Editing a minibinder against a fungal WGR domain-containing protein

The target is a WGR domain-containing protein from the Agaricales, an order of mushroom-forming fungi, and the sequence used may represent just one domain of it. Its binding site is largely helical, with aromatic and aliphatic side chains bordered by charged and polar ones. All structures and binding effects described here were computed, and none was measured.

Target sequence: MSSTKRSTKSGPKSRYQIIKDGWGSRTNFQYSYGLKMTPEDIEEGNRILEAFEEQEKLEWEEANKNK

Starting sequence of the 82-residue minibinder: SLEEIRRLAERVEAVAREVGRMEPSSEELRQFLRMVLQKGKGAQALLRAARTGRLSQRSARKFAEIGLEKARILRERIRASQ

Structure prediction before any mutation:
């Protein structure tokens, strides 16, 4: 039972929610794209996730633009 | 090329939209659908990251190709379960 709702409806998806929805875990995210869990490949994964977070934020902001 | 990545992203989004209208019959397929929908939403982000140099074009292409492959596999699995 959730004690607190970190609702994606009230703001853009968090990185954790993106990973959960798309891959279930960070390890699954990395391996599905041929990335390993080395520091260098984790940084590459972070860059991808930053792009995904930016996309979620842009979509959320666009939805609030025309009320 | 960025053109190839753009076309891949459009294809990922198209298949993801199609499977998003389908009704998966198992929890495994519903989890797979969530994964495919997330990848479809990310296709524009991958193109933008490649265009701005935040992600190599090789990496963006690979991500889009894998996303398309998984979306097509999910589509076939849902069709087979109907």
């Amino acid at each position: 039972m959730s004690s607190t709702k970190r609702s994606t409806k009230s703001g853009p998806k968090s990185r954790y929610q993106i990973i959960k929805d798309g891959w279930g875990s960070r390890t699954n995210f990395q391996y599905s794209y041929g990335l390993k869990m080395t520091p260098e490949d984790i940084e590459e994964g972070n860059r991808i996730l930053e792009a995904f977070e930016e996309q979620e934020k842009l979509e959320w902001e666009e939805a609030n633009k025309n009320k | 090329s960025l053109e190839e990545i753009r076309r891949l992203a459009e294809r990922v989004e198209a298949v993801a939209r199609e499977v998003g209208r389908m009704e998966p019959s198992s929890e495994e397929l519903r989890q797979f659908l969530r994964m495919v929908l997330q990848k479809g939403k990310g296709a524009q982000a991958l193109l933008r990251a490649a265009r701005t140099g935040r992600l190599s074009q090789r990496s963006a292409r690979k991500f889009a190709e894998i996303g398309l492959e998984k979306a097509r596999i999910l589509r076939e699995r849902i069709r087979a379960s109907q």

The binder initially met the site with its second and third helices and the loop between them. Along helix 2, its M35, Q38 and K39 lay near the target's G22 and W23, K41 paired with the target's E56, and A45, L46 and R48 covered the target's A51, F52, Q55 and L58. The binder's L55, S59, F63 and I66 faced the target's Y33, E44 and I48. Each step edited the best design so far, called the parent, and was judged against it. Edits always refer to the binder.

The first step, A45G/L46T/L55I, left predicted binding about the same. A45 had rested against the target's A51, F52 and Q55, whereas glycine only grazed A51 and Q55. Threonine kept leucine's contact with the target's F52, and isoleucine in the loop reached the target's R47 as well as I48. Small losses and gains may have cancelled, and the starting design remained the parent.

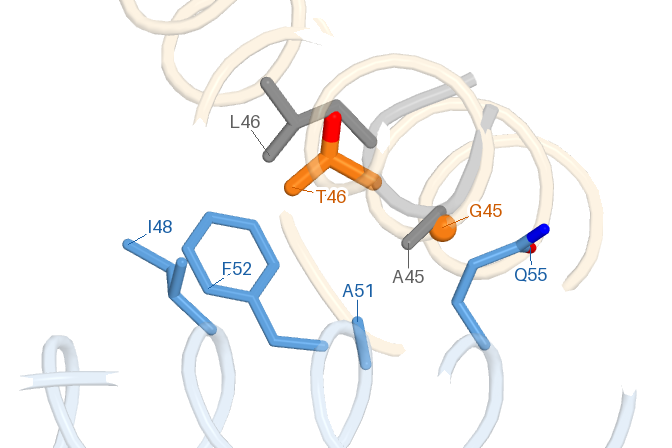
A45G and L46T near the target's I48, A51, F52 and Q55, with old side chains in gray, new ones in orange and target residues in blue. In every panel, a dashed line is a polar contact in that particular model; the text follows the consensus of the predictions, so the two can differ.

R34Q/Q44K/S59Y was disfavored by the calculation. In helix 2, R34 and Q44 had only brushed the target's D21 and Q55, respectively, but S59 in helix 3 had formed a hydrogen bond with the target's E44. Tyrosine may have been too bulky there, though the variant had no reliable pose to inspect. The parent was kept.

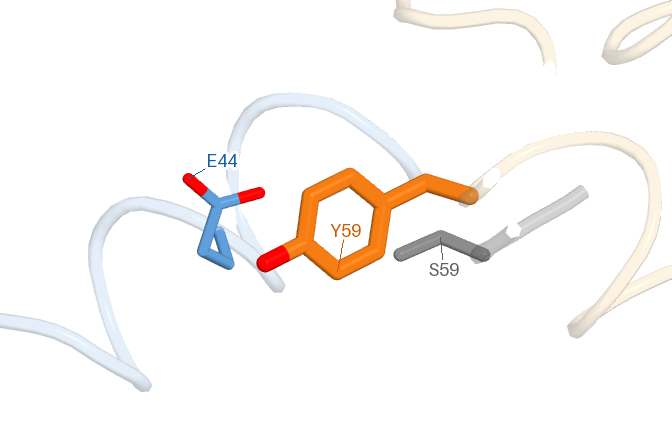
S59Y beside the target's E44.

Q38R/I66M/R77M was predicted to bind worse and was dropped. Q38 had hydrogen-bonded to the target's K13 while lying against I18, D21, G22 and W23, so arginine could have brought like charges together. In helix 3, I66 had touched the target's Y33, and R77 had no lasting contact. The complex could not be modelled confidently, leaving the cause open.

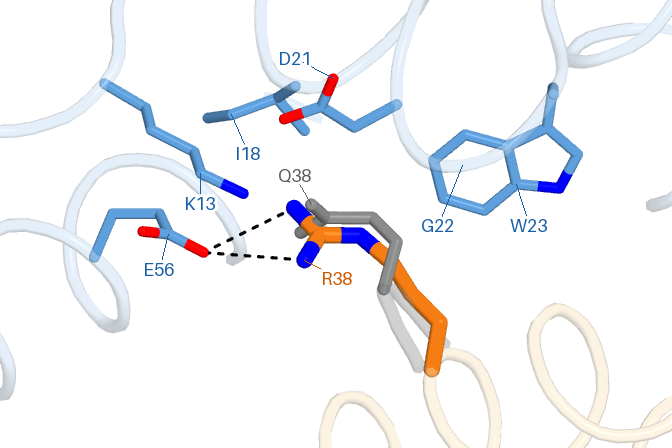
Q38R among the target's K13, I18, D21, G22, W23 and E56.

The next step, G40A/F63T/K70R, outperformed the parent in silico and replaced it. F63 in helix 3 had leaned on the target's Y33 and I48, and the smaller threonine kept only Y33. Positions 40 and 70 made no persistent target contact before or after. Elsewhere, the binder's L55 gained the target's R47, and A45 lost F52. The contacts offer no clear explanation. Alanine generally stabilizes a helix better than glycine, but none of these edits was tested alone.

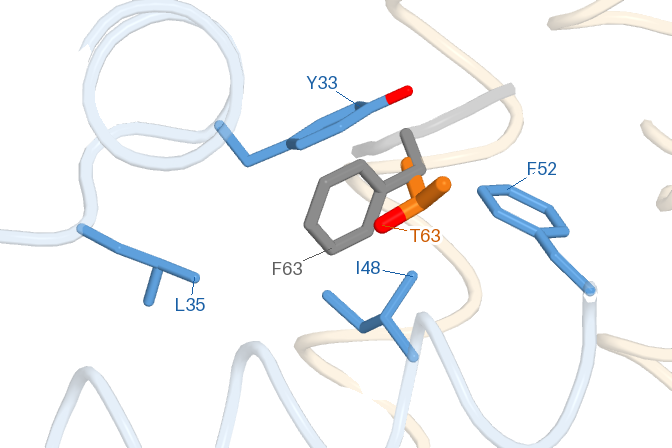
F63T with the target's Y33, L35, I48 and F52.

With K41R, the design was predicted to bind worse, so lysine stayed. In this parent, K41 formed salt bridges with the target's E56 and E59, despite sitting near the positive K13. Arginine kept the E59 bridge and lay against Q55, but lost E56. The binder's Q38 also lost its hydrogen bond to K13. The charge was conserved, which suggests that side-chain shape mattered here.

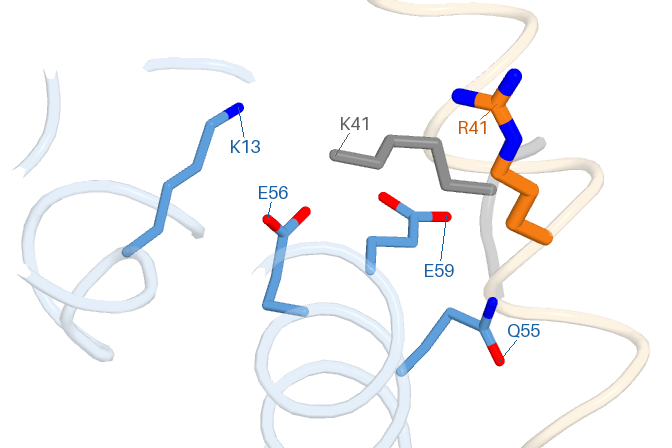
K41R near the target's K13, Q55, E56 and E59.

The calculation disfavored R54Y, in the binder's loop. Arginine had formed a salt bridge with the target's E54. Tyrosine instead settled against the target's R47 and E50 and hydrogen-bonded to E50. These new contacts apparently did not make up for the charge pair, and the edit was discarded.

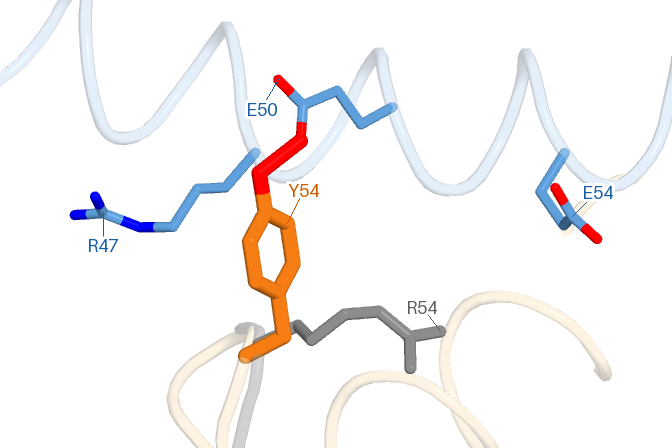
R54Y with the target's R47, E50 and E54.

L55R/S59H/T63W underperformed by a wide margin in silico. L55 had lain on the target's R47 and I48, S59 had hydrogen-bonded to E44, and T63 had touched Y33. A positive charge beside R47 or crowding from two added rings could have been responsible, but no dependable pose emerged. The parent stood.

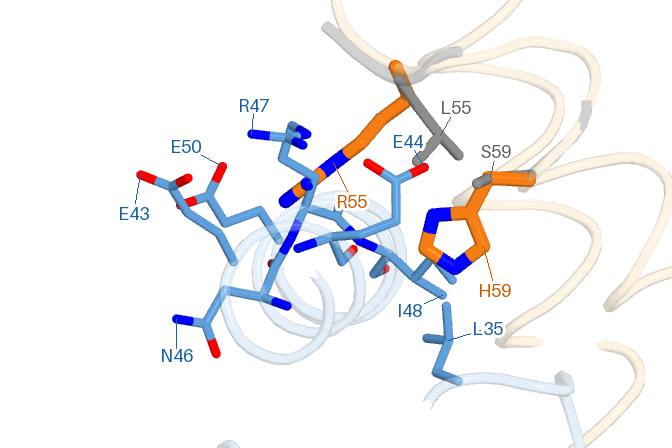
L55R and S59H, with the variant laid onto the earlier design's pose, near the target's L35, E43, E44, R47, I48 and E50.

R54D was predicted to bind far worse and was set aside. The salt bridge to the target's E54 vanished, aspartate found no steady partner, and the neighboring binder residue L55 lost the target's I48. Tyrosine had removed the positive charge, whereas aspartate reversed it near an acidic surface, which plausibly explains the larger penalty.

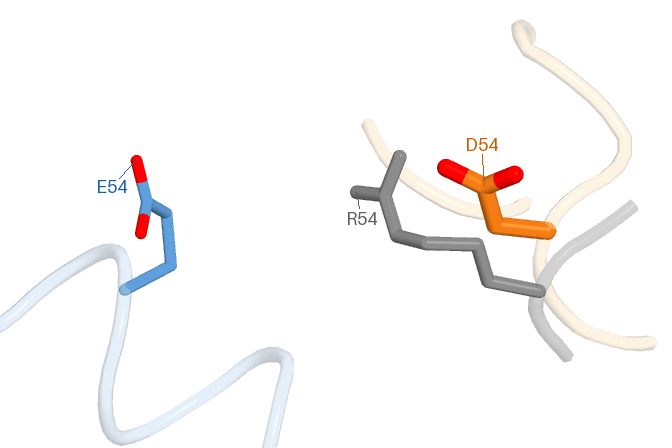
R54D and the target's E54.

A9V/R61E/K62R made no appreciable difference in the calculation, and the parent was retained. Position 9 in helix 1 and position 61 in helix 3 had no sustained target contact in either form. K62 had hydrogen-bonded to the backbone of the target's Y33 and also rested against that residue. Arginine preserved the hydrogen bond, suggesting that either long, basic side chain could supply it.

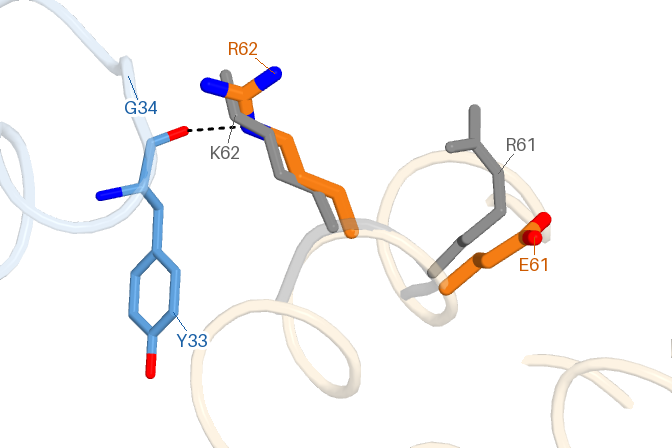
K62R and R61E near the target's Y33 and G34.

The single edit R48E was strongly disfavored by the calculation and went no further. From helix 2, R48 had made a salt bridge with the target's E54 and a hydrogen bond with Q55. The glutamate variant could not be placed with confidence. As with R54D, a likely reason is that an acid now faced E54 where a complementary charge had been.

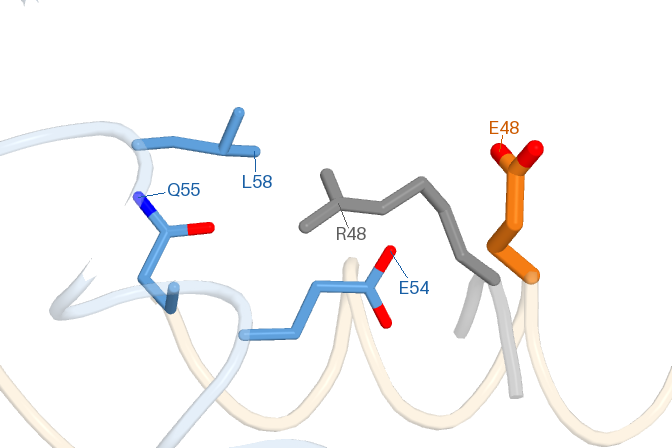
R48E with the target's E54, Q55 and L58.

I66A underperformed in silico and was not kept. Isoleucine had pressed against the target's Y33, while alanine only skimmed S32 and Y33. A methyl group was probably too small to cover the aromatic side chain.

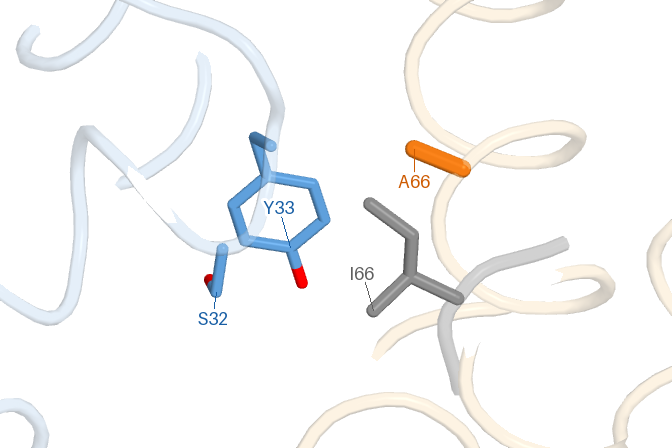
I66A beside the target's S32 and Y33.

At the same position, I66M was predicted to bind worse than the parent, which kept its isoleucine. Methionine did reach the target's S32 and Y33, but the binder's K62 lost its hydrogen bond to the Y33 backbone, and Q38 lost the target's I18 and D21. Together with the alanine result, this suggests that the compact, branched shape of isoleucine mattered as well as its size.

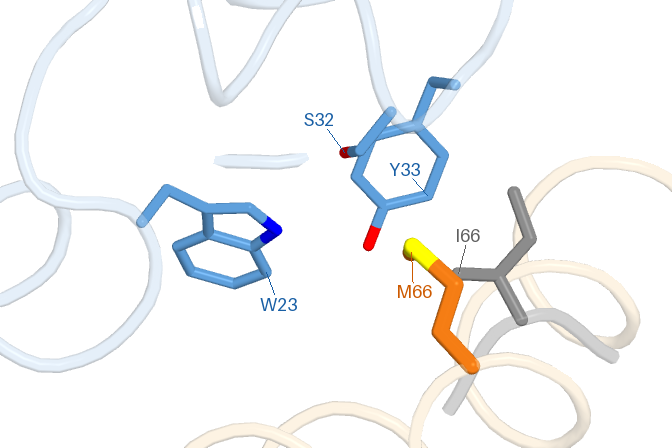
I66M with the target's W23, S32 and Y33.

A45G, this time alone, was favored by the calculation and carried into the new parent. Alanine had touched the target's A51. With the methyl group gone, the binder's backbone at this position hydrogen-bonded to the target's Q55. Glycine usually costs some helix stability, but here it may have allowed a closer approach. The first step had included this edit without a net gain, so its companions or the different parent may have masked the benefit.

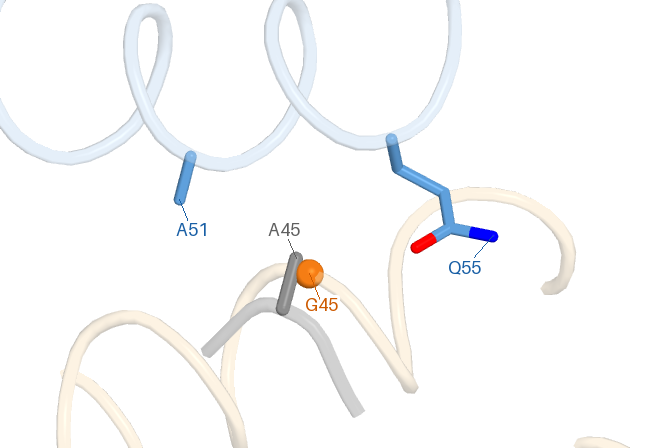
A45G near the target's A51 and Q55.

Predicted binding was much worse for R54Y/S59P/I66L, which was dropped. The edits replaced the binder's partners for the target's E54, E44 and Y33, respectively. R54Y had already been disfavored alone, and proline lacks serine's hydroxyl and can distort a helix. Without a trustworthy pose, the loss could not be apportioned.

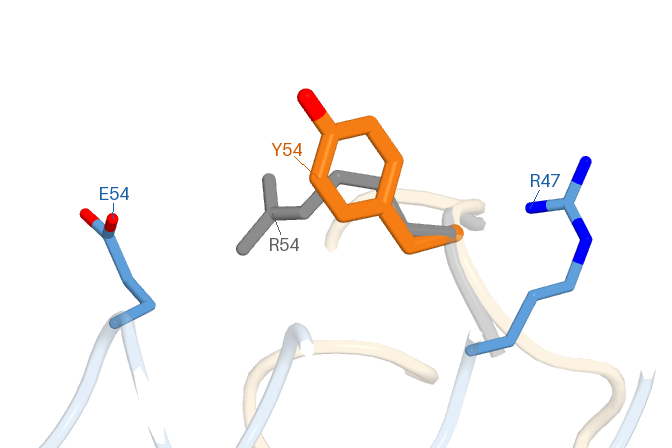
R54Y with the target's R47 and E54.

K41R/Q44N/R48T, all in helix 2, was heavily disfavored by the calculation, leaving the parent in place. K41 had bridged the target's E56 and E59, Q44 had grazed Q55, and R48 had hydrogen-bonded to Q55 while lying against L58. Threonine was probably too short to replace arginine, although the modelled complex was too uncertain to show this.

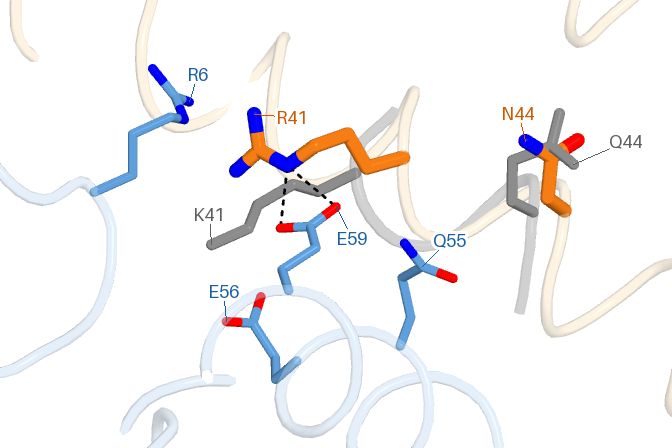
K41R and Q44N near the target's R6, Q55, E56 and E59.

Tried alone on the G45 parent, K41R was predicted to bind far worse and was discarded. Once more, arginine held the target's E59 but gave up E56. The same loss on two parents supports the inference that lysine fitted this pair of glutamates better.

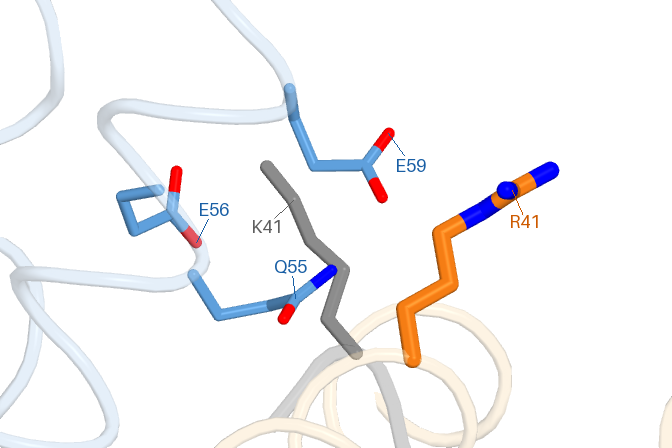
K41R with the target's Q55, E56 and E59.

L46F badly underperformed the parent in silico, so leucine remained. L46 had sat against the target's F52 from helix 2. Phenylalanine lost that contact and merely brushed A51, while the binder's K62 lost its hydrogen bond to the backbone of the target's Y33. The rigid ring seems not to have fitted the space leucine occupied.

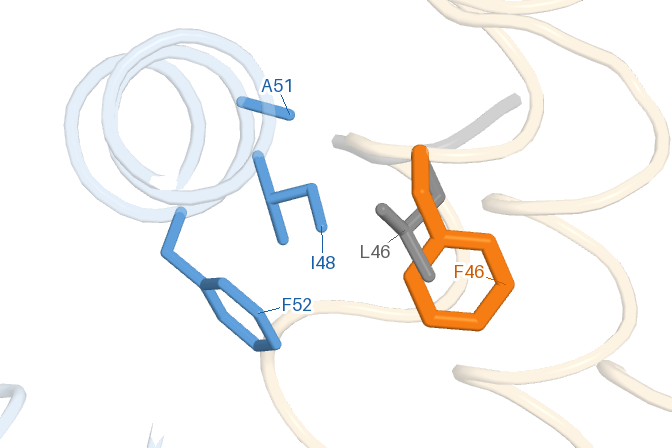
L46F among the target's I48, A51 and F52.

The calculation strongly disfavored L46V/S59E/I66Q, and the parent was unchanged. Valine shortened the side chain facing the target's F52, glutamate put an acid where serine had bonded to E44, and glutamine made the partner of Y33 polar. Any of these could have hurt, and no convincing pose was available to distinguish them.

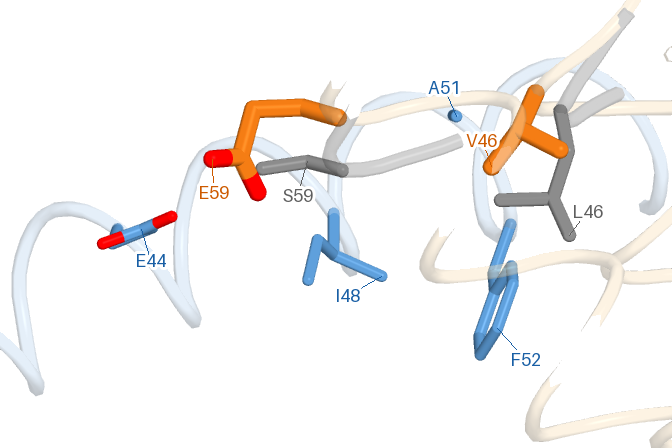
L46V and S59E near the target's E44, I48, A51 and F52.

K39A was predicted to bind better and became the parent. In helix 2, lysine had hydrogen-bonded to the backbone of the target's G22 and lain against W23, whereas alanine only lightly touched W23, Y33 and F52. However, the binder's Q38 regained the target's I18 and W23 while losing D21, and T63 picked up I48. Removing a long, charged side chain from this aromatic patch may have let its neighbors settle more closely.

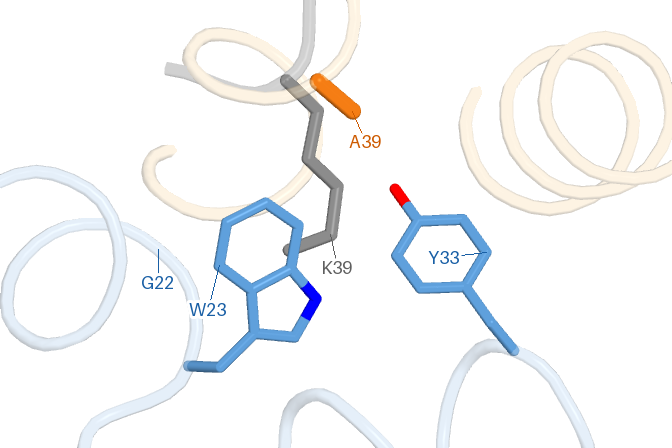
K39A with the target's G22, W23 and Y33.

The best design overall carried K39A/G40A/A45G/F63T/K70R. It was predicted to bind far better than the starting design, and its interface was modelled with confidence.

Final sequence: SLEEIRRLAERVEAVAREVGRMEPSSEELRQFLRMVLQAAKGAQGLLRAARTGRLSQRSARKTAEIGLERARILRERIRASQ

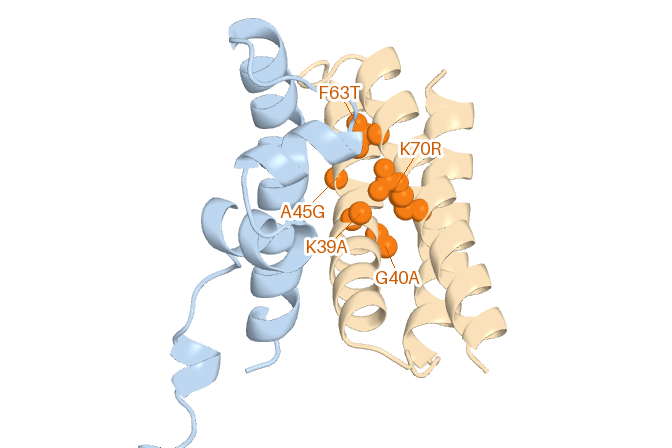
The whole final complex, with the target in pale blue, the binder in pale orange and side chains that differ from the start as orange spheres.

For this target, the predictions favor a binder that meets the acidic residues with well-placed positive charges: lysine at 41 for the target's E56 and E59, and arginine at 48 and 54 near its E54 and Q55. They favor aliphatic side chains against the aromatics, with leucine at 46 for F52 and isoleucine at 66 for Y33. Small residues suit two positions in helix 2, with alanine at 39 beside the target's W23 and glycine at 45, where the backbone can bond to Q55.

The final model also uses the binder's M35 and Q38 around the target's G22 and W23, L55 against R47 and I48, S59 and K62 toward E44, and T63 against Y33 and I48, though none of these was tested alone. The calculations argue against acids at 48 or 54, tyrosine at 54, arginine at 41, phenylalanine at 46, and alanine or methionine at 66. Every variant that replaced S59 was also disfavored, but always alongside other edits, so keeping that small hydrogen-bonding residue is a more tentative recommendation.